Designing a minibinder against a bacterial DNA methyltransferase

The surface that the binder covers runs from a pair of helices, where nonpolar side chains lie among charged ones, to a group of proline-containing loops beside a strand. It belongs to a bacterial adenine-specific, site-specific DNA methyltransferase. The binder has 64 residues, arranged as an N-terminal loop and two helices.

Target sequence: MNYPGGKGGVYHKLINLMPPHEIYIEAHLGGGAVMRHKYPAKRNIGIEIDSEVIQMWNDKKAIDFELIHDDAINFLRSYEFTGKELVYCDPPYLRETRKTYARIYKYEYTLEQHIKLLEVIKSLPCMVMISGYESKLYTVSLTEWHSHSYKAGCHHGVATEWVWMNYPPPVELHDYRHLGNGFRERERIRKKSNRWVAKLKSMPVLERQALLSAIHATREQNE

Starting binder: QYEWRPPSRLSRRARKRQREQLREMLAEYERKQERLKRDGKASRAEKEEVARIVEKLRRMLRKA

Co-folded model of the target and the binder:
């Protein structure tokens, strides 16, 4: 499931920027690192143009999302949006922003295709997230969007990747399982959570429910 | 509760900066288009691609 340009090392950074959503659309599925690691929405749709990638997914048994063999731009133009979606786009990067090495993507986007994608996603009536390297095209086209950058490993060290979102930084997440800056912090948070869950499971049932009710009330006061 | 709303419209100053950056991009591609005309050996496909990009950038600038 590892394809060039996949998010295998950084999917947690993207997931930590996703508010709650009912429908998740991954427009450039590839190996599906985000789809596979993200807590599923009620409906999950993965779009992939490359028939070889589609075949790899079909060879897997028990795919738990809707796999669609289509061009991302075509799909986004034809899909009937309800407003409850989060669309994640990870198009092949612009040629002028890519590090110098052999071509890796079979279906690389031209500048024209990037412009067309940008035109489409700016028209969508829902949450959209798009990742890529910094470029003048994206910076100018998405000036009114929120942006965030992060470091990602590459063949020759560390590269800066960007993500643009047409929604503000989330104050609640769809998936809290990947919190933490770096592996050690994520492990610390996970271990702490596991310890509390174990304590809760060992309580008499009414005591546990009383504690959960008190905790829940604290969250509502902070709204 | 998590109702999406579109991003705020850009301020007048931010729109001026956006238009300026679009003009710079357009100028770059117009120069590339001119170089391809002078080249004489540039493929028809390459010339057509650059022409389409120039038109798309012009359209973006008109909307900005």
């Amino acid at each position: 499931m590892n394809y060039p340009g996949g998010k295998g090392g950084v999917y947690h950074k993207l997931i930590n920027l996703m508010p709650p959503h009912e429908i998740y659309i991954e427009a450039h599925l590839g190996g599906g690192a985000v789809m596979r690691h993200k807590y599923p929405a009620k409906r999950n749709i993965g779009i992939e143009i490359d028939s070889e990638v589609i075949q790899m997914w079909n060879d897997k048994k028990a795919i738990d999302f809707e796999l669609i063999h289509d061009d991302a731009i075509n799909f986004l133009r034809s899909y009937e949006f309800t407003g409850k979606e989060l669309v994640y786009c990870d198009p092949p990067y612009l040629r002028e922003t890519r590090k110098t090495y052999a071509r890796i993507y079979k279906y690389e986007y031209t500048l024209e295709q990037h412009i067309k994608l940008l035109e489409v996603i700016k028209s969508l009536p829902c949450m959209v997230m798009i990742s890529g390297y910094e470029s003048k095209l994206y910076t100018v086209s998405l000036t009114e969007w929120h942006s965030h950058s992060y470091k990602a490993g590459c063949h020759h060290g560390v590269a800066t990747e960007w993500v643009w979102m047409n929604y503000p930084p989330p104050v609640e997440l769809h998936d809290y399982r990947h919190l933490g800056n770096g592996f050690r912090e994520r492990e610390r948070i996970r271990k702490k959570s596991n310890r509390w869950v174990a304590k809760l499971k060992s309580m008499p049932v009414l005591e546990r429910q009383a504690l959960l009710s008190a905790i829940h009330a604290t969250r509502e006061q902070n709204e | 509760q998590y109702e999406w709303r579109p991003p705020s419209r850009l301020s007048r100053r931010a729109r001026k900066r956006q238009r300026e950056q679009l003009r710079e991009m357009l100028a770059e591609y117009e120069r590339k288009q001119e170089r391809l005309k002078r080249d004489g050996k540039a493929s028809r496909a390459e010339k057509e691609e650059v022409a389409r990009i120039v038109e798309k950038l012009r359209r973006m600038l008109r909307k900005a």

All structures and binding outcomes described here are computed, and none has been measured. Each variant is built on and compared with the current lead, initially the starting design. Swaps always refer to binder residues.

The first variant combines R5K and Q18D. Binder R5 only brushes target N166, while Q18, in the first helix, hydrogen-bonds to the backbone of target V140. The variant ranks far lower and cannot be placed reliably on the target. Aspartate is shorter than glutamine and lacks its hydrogen-bond donor, a plausible cause, although the swaps are not separated.

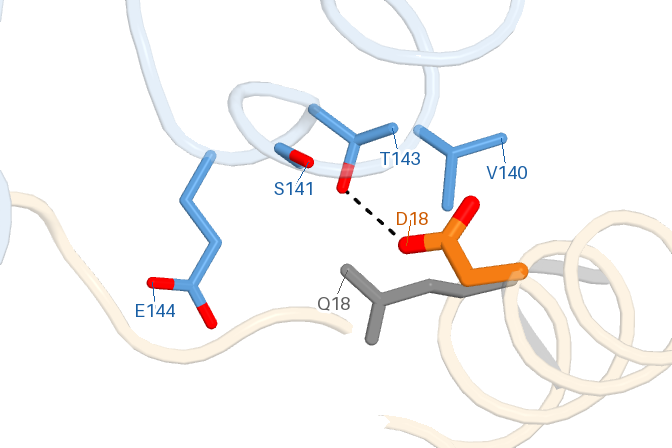
Q18D is shown with the old side chain in gray, the new in orange, and target V140, S141, T143 and E144 in blue. These views use one predicted model apiece and draw its polar contacts as dashes; the description keeps to bonds found in a majority of the models.

P7W and Q18S alter the same glutamine and a loop proline that rests against target E144 and N166. This pair is predicted to diminish binding greatly. No dependable complex emerges, perhaps because tryptophan disturbs the loop or serine cannot reach the target backbone.

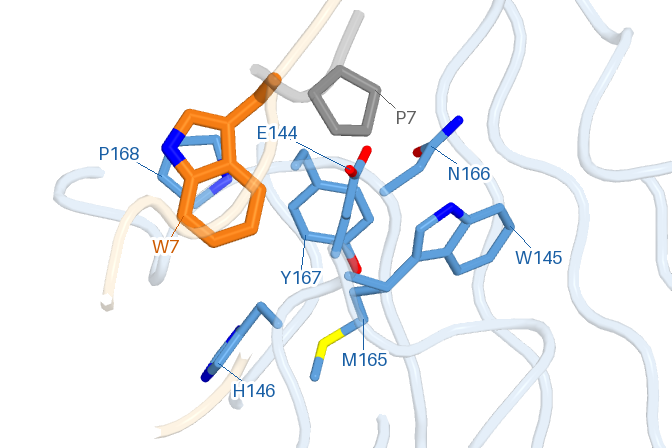
P7W is shown near target E144, W145, N166 and Y167.

In the second helix, L57Y replaces a leucine without a persistent target contact, and M60T a methionine that grazes target I115, L137 and S141. The result is expected to be a much weaker binder. Its position on the target is uncertain, and the sparse original contacts do not explain so large a loss.

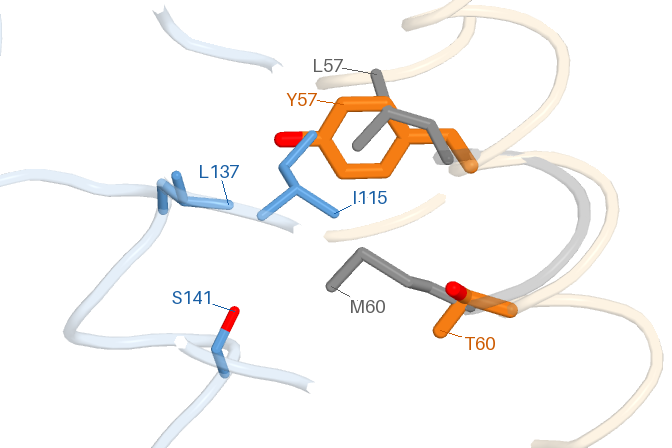
M60T and L57Y are overlaid on the earlier design's pose, with target I115, L137 and S141.

Q21G removes a first-helix side chain lying against target V140, while K56L replaces a second-helix lysine lying against target E112 and I115. Together they are predicted to boost binding greatly, and the variant becomes the current lead. L56 keeps the lysine's partners and adds target K116. G21 makes little contact, but binder Q18 and M25 now pack against V140, and Q18 gains a hydrogen bond to the backbone of target S141. Losing a positive charge near K116 may help, as may room for the first helix to settle closer, but neither swap can be credited alone.

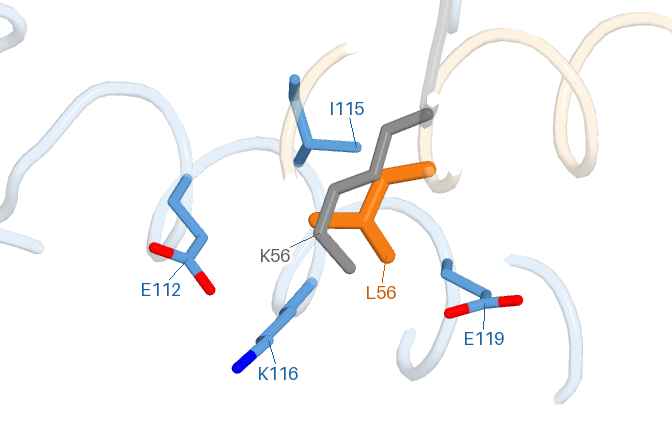
K56L is shown among target E112, I115, K116 and E119.

Next come W4L and R52N. In the binder's loop, W4 lies against target P125, C126, M127 and N166 and hydrogen-bonds to the backbone and side chain of N166. In the second helix, R52 forms a salt bridge with target E112. The variant ranks far lower. L4 retains only M127, and N52 touches E112 without pairing charges. Leucine has neither the broad ring nor the donor of tryptophan, which probably contributes, alongside the lost bridge.

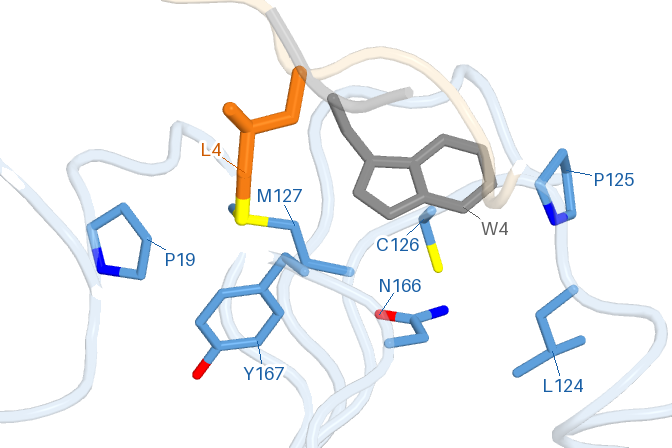
W4L is shown beside target P125, C126, M127 and N166.

L10V shortens a loop residue that contacts target T143 and E144, and I53H changes a second-helix residue that contacts target L111 and E112. A much weaker binder is expected. V10 keeps only E144 and H53 only L111. Binder Q1 gains a hydrogen bond to target E22, but binder P7, Q18 and M25 all lose interactions, suggesting that shorter reach or a polar ring unsettles the wider interface.

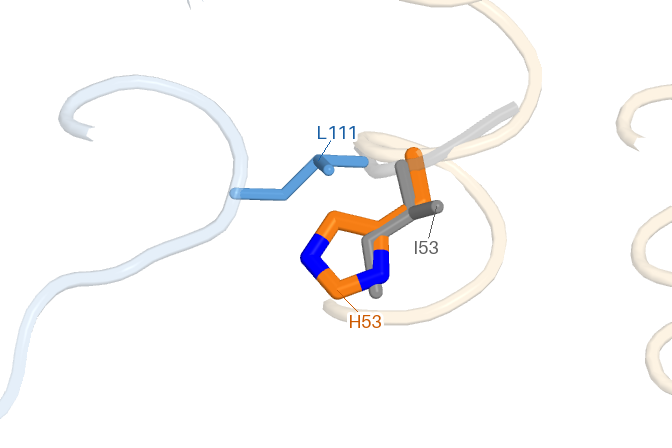
I53H is shown beside target L111, with the old binder laid onto the new pose.

P7N replaces the proline next to target E144 and N166, and M25T a first-helix methionine spanning target K136, L137 and V140. The swaps are predicted to diminish binding sharply, leaving no trustworthy arrangement of the complex. The loop may need proline's rigidity, and threonine may be too short and polar to cover the methionine's patch.

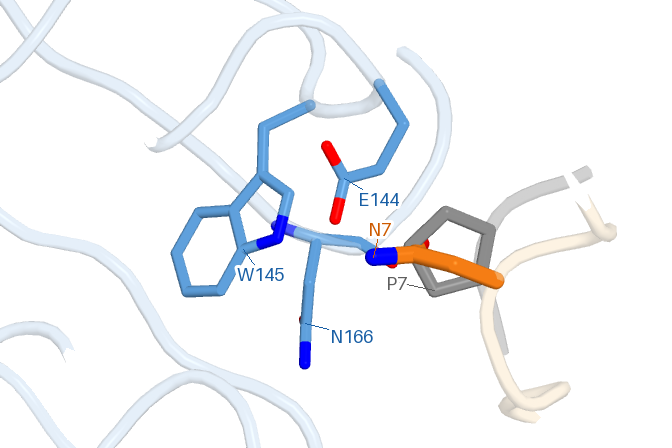
P7N is shown with target E144, W145 and N166.

A14K and L22F both fall in the first helix, where A14 has no regular partner and L22 leans on target V140. This variant ranks higher and becomes the current lead. F22 covers target S141 as well as V140, while K14 stays free of the target. The larger aromatic surface is the likelier cause, though it is not tested alone.

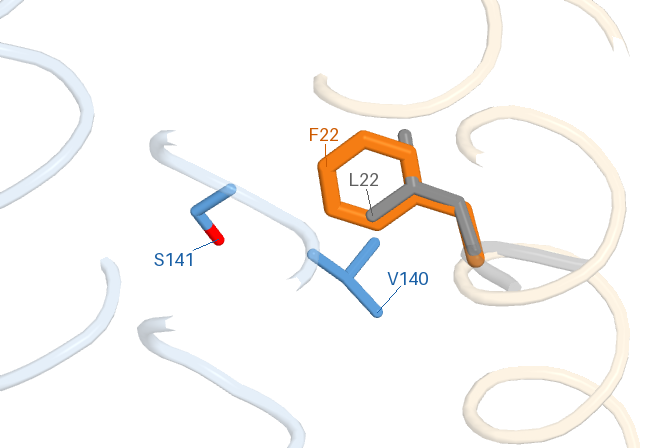
L22F is shown beside target V140 and S141.

R5S and K41R change loop residues, the first in glancing contact with target N166 and the second without a stable contact. The ranking is essentially unchanged, so the current lead stays. S5 still skims N166 and R41 finds no partner, consistent with both positions being peripheral.

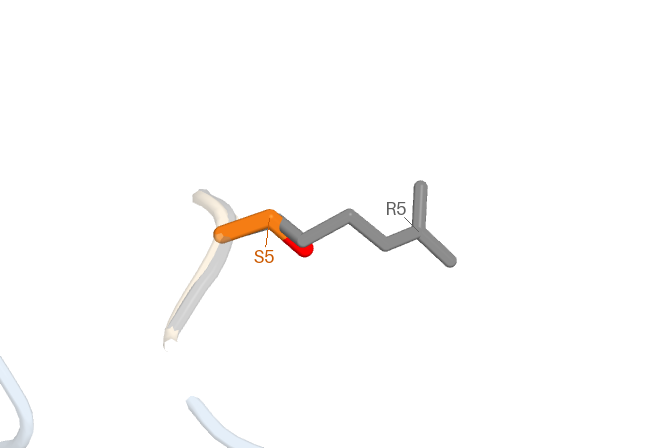
R5S is shown with no target residue near enough to draw.

R5L changes that same arginine by N166, and L57R replaces a leucine that now rests on target I115. The variant is expected to be a weaker binder. L5 remains marginal, and R57 only grazes target L111 and I115. Because serine appears tolerated at position 5, a charge beside these nonpolar residues is the more likely problem.

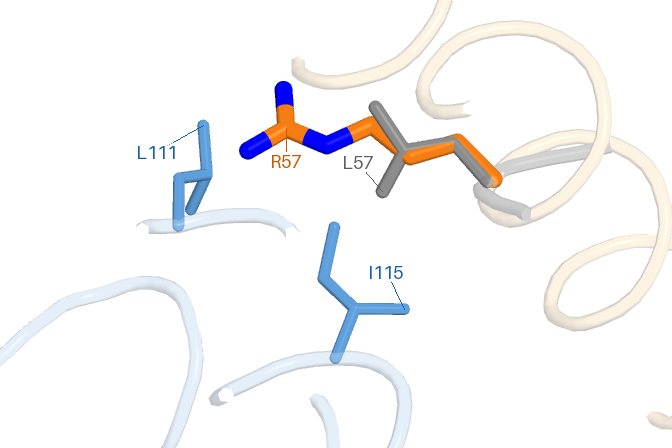
L57R is shown near target L111 and I115.

R5K, again at the edge of N166, is paired with E49I, which replaces a second-helix glutamate close to the similarly charged target E112. The variant ranks lower. Both new side chains touch those neighbors only lightly. Removing a repulsion would ordinarily help, so the contacts leave this result unexplained.

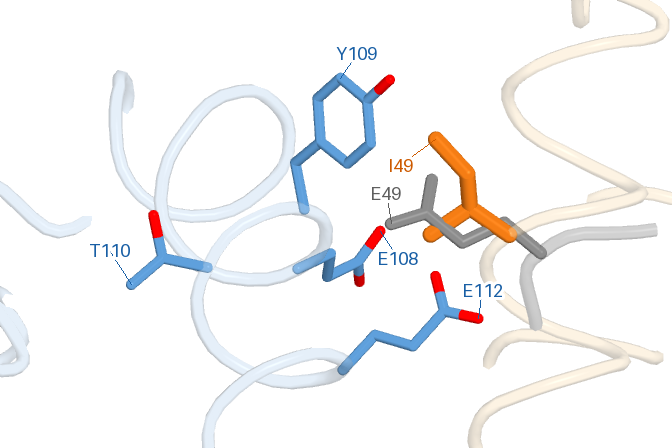
E49I is shown with target E108, Y109, T110 and E112.

Q18M replaces the glutamine now hydrogen-bonded to target E144 and the V140 backbone, and L56Y the leucine against target E112, I115 and K116. The pair is predicted to diminish binding greatly. M18 touches target T143 but makes no hydrogen bonds. Y56 meets target I115 and E119, while binder I53, L57 and R59 lose contacts. Both the missing amide and crowding by tyrosine are plausible causes.

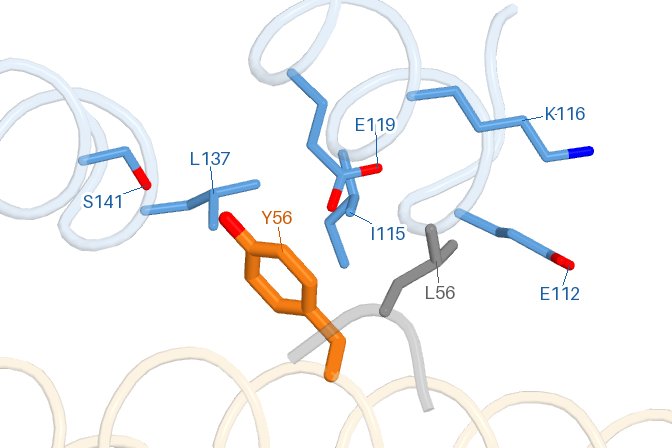
L56Y is shown among target E112, I115, K116 and E119.

R13A, L26I, Y29Q and K41R arrive together. Of the original residues, only Y29, in the first helix, steadily contacts the target, at L111. The variant is expected to be a stronger binder, and all four swaps pass into the current lead. Q29 scarcely reaches L111, and the other three remain unengaged. Binder Q18 gains contact with target T143, while L56 loses target E112. A small repositioning or a change in helix stability could be responsible, but the contacts give no clear explanation.

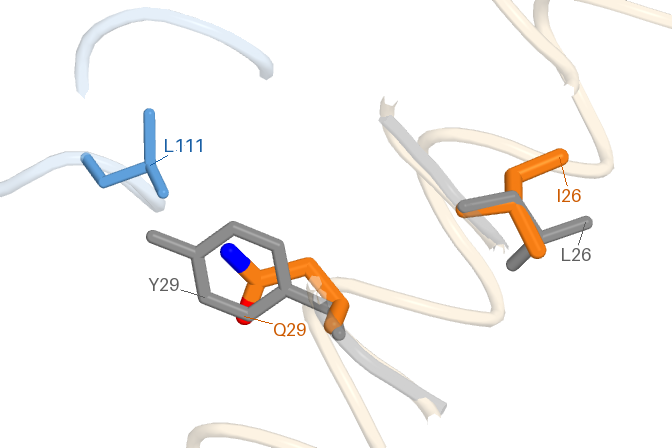
Y29Q and L26I are shown with target L111.

Another variant combines Q1S, S8P, M25L and L56A. In the loop, Q1 hydrogen-bonds to target E22 and S8 brushes target E144. M25 covers target K136, L137 and V140, and L56 covers target I115 and K116. It ranks about the same and is not carried forward. L25 preserves the methionine's contacts, S1 loses its bond, and P8 and A56 touch only lightly. Binder M60 moves from target K122 to E119, which loses interactions with binder R59 and K63. Leucine thus seems adequate at 25 and dispensable at 56, although opposing effects could cancel.

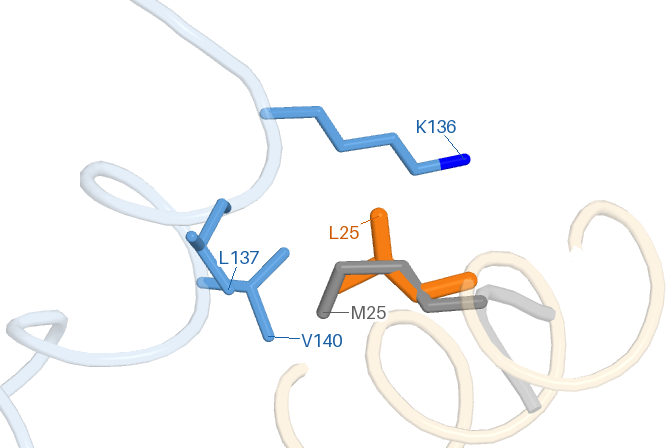
M25L is shown beside target K136, L137 and V140.

W4V, Q18R, G21A and R52N alter, respectively, the tryptophan bonded to target N166, the glutamine bonded to target V140 and E144, the glycine near target K136 and V140, and the arginine paired with target E112. The variant ranks far lower. V4 holds only target M127. R18 forms a salt bridge with E144 but loses the backbone bond and approaches the positive target K122. A21 meets V140, and N52 hydrogen-bonds to E112. The resemblance to W4L with R52N suggests that losing the tryptophan, the arginine or both is costly.

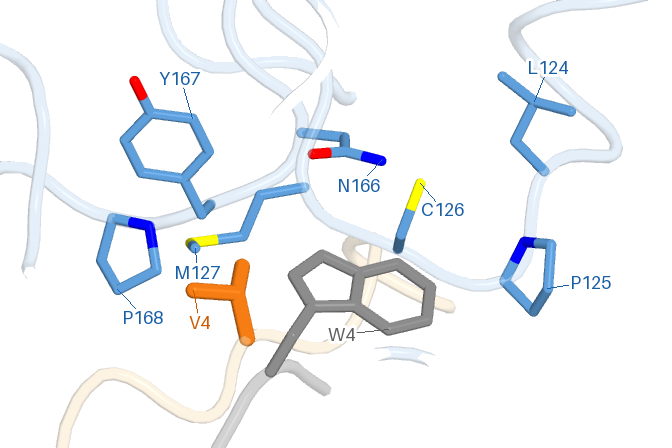
W4V is shown near target P125, C126, M127 and N166.

The best design overall carries R13A, A14K, Q21G, L22F, L26I, Y29Q, K41R and K56L. It ranks far higher than the start, and its interface is predicted with confidence.

Final binder: QYEWRPPSRLSRAKRKRQREGFREMIAEQERKQERLKRDGRASRAEKEEVARIVELLRRMLRKA

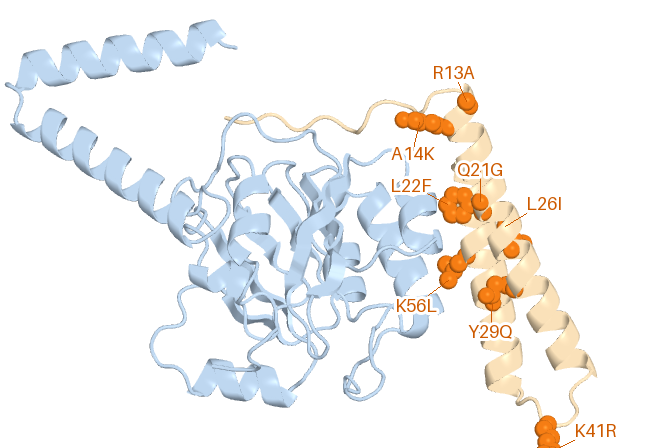
The final complex is shown with the target in pale blue, the binder in pale orange, and side chains that differ from the start as orange spheres.

Because the swaps come in groups, preferences at individual positions remain inferences. In the binder's loop, the predictions favor tryptophan at 4, covering target P125 to M127 and bonding to N166, with proline at 7 and leucine at 10 beside target E144. In the first helix, they favor glutamine at 18 to reach the target's V140 backbone, glycine at 21, an aromatic ring at 22, and methionine or leucine at 25 over target L137 and V140.

In the second helix, the predictions favor aliphatic residues at 53, 56 and 57 over target L111 and I115, and methionine at 60. Around them, binder R52 pairs with target E112, and R59 and K63 with target E119, though the E119 contacts may be less important. The changes to avoid are those seen in lower-ranked variants: smaller side chains at 4 or 10, replacement of P7, Q18, E49 or R52, threonine at 25 or 60, and bulky rings or charges at 53, 56 and 57.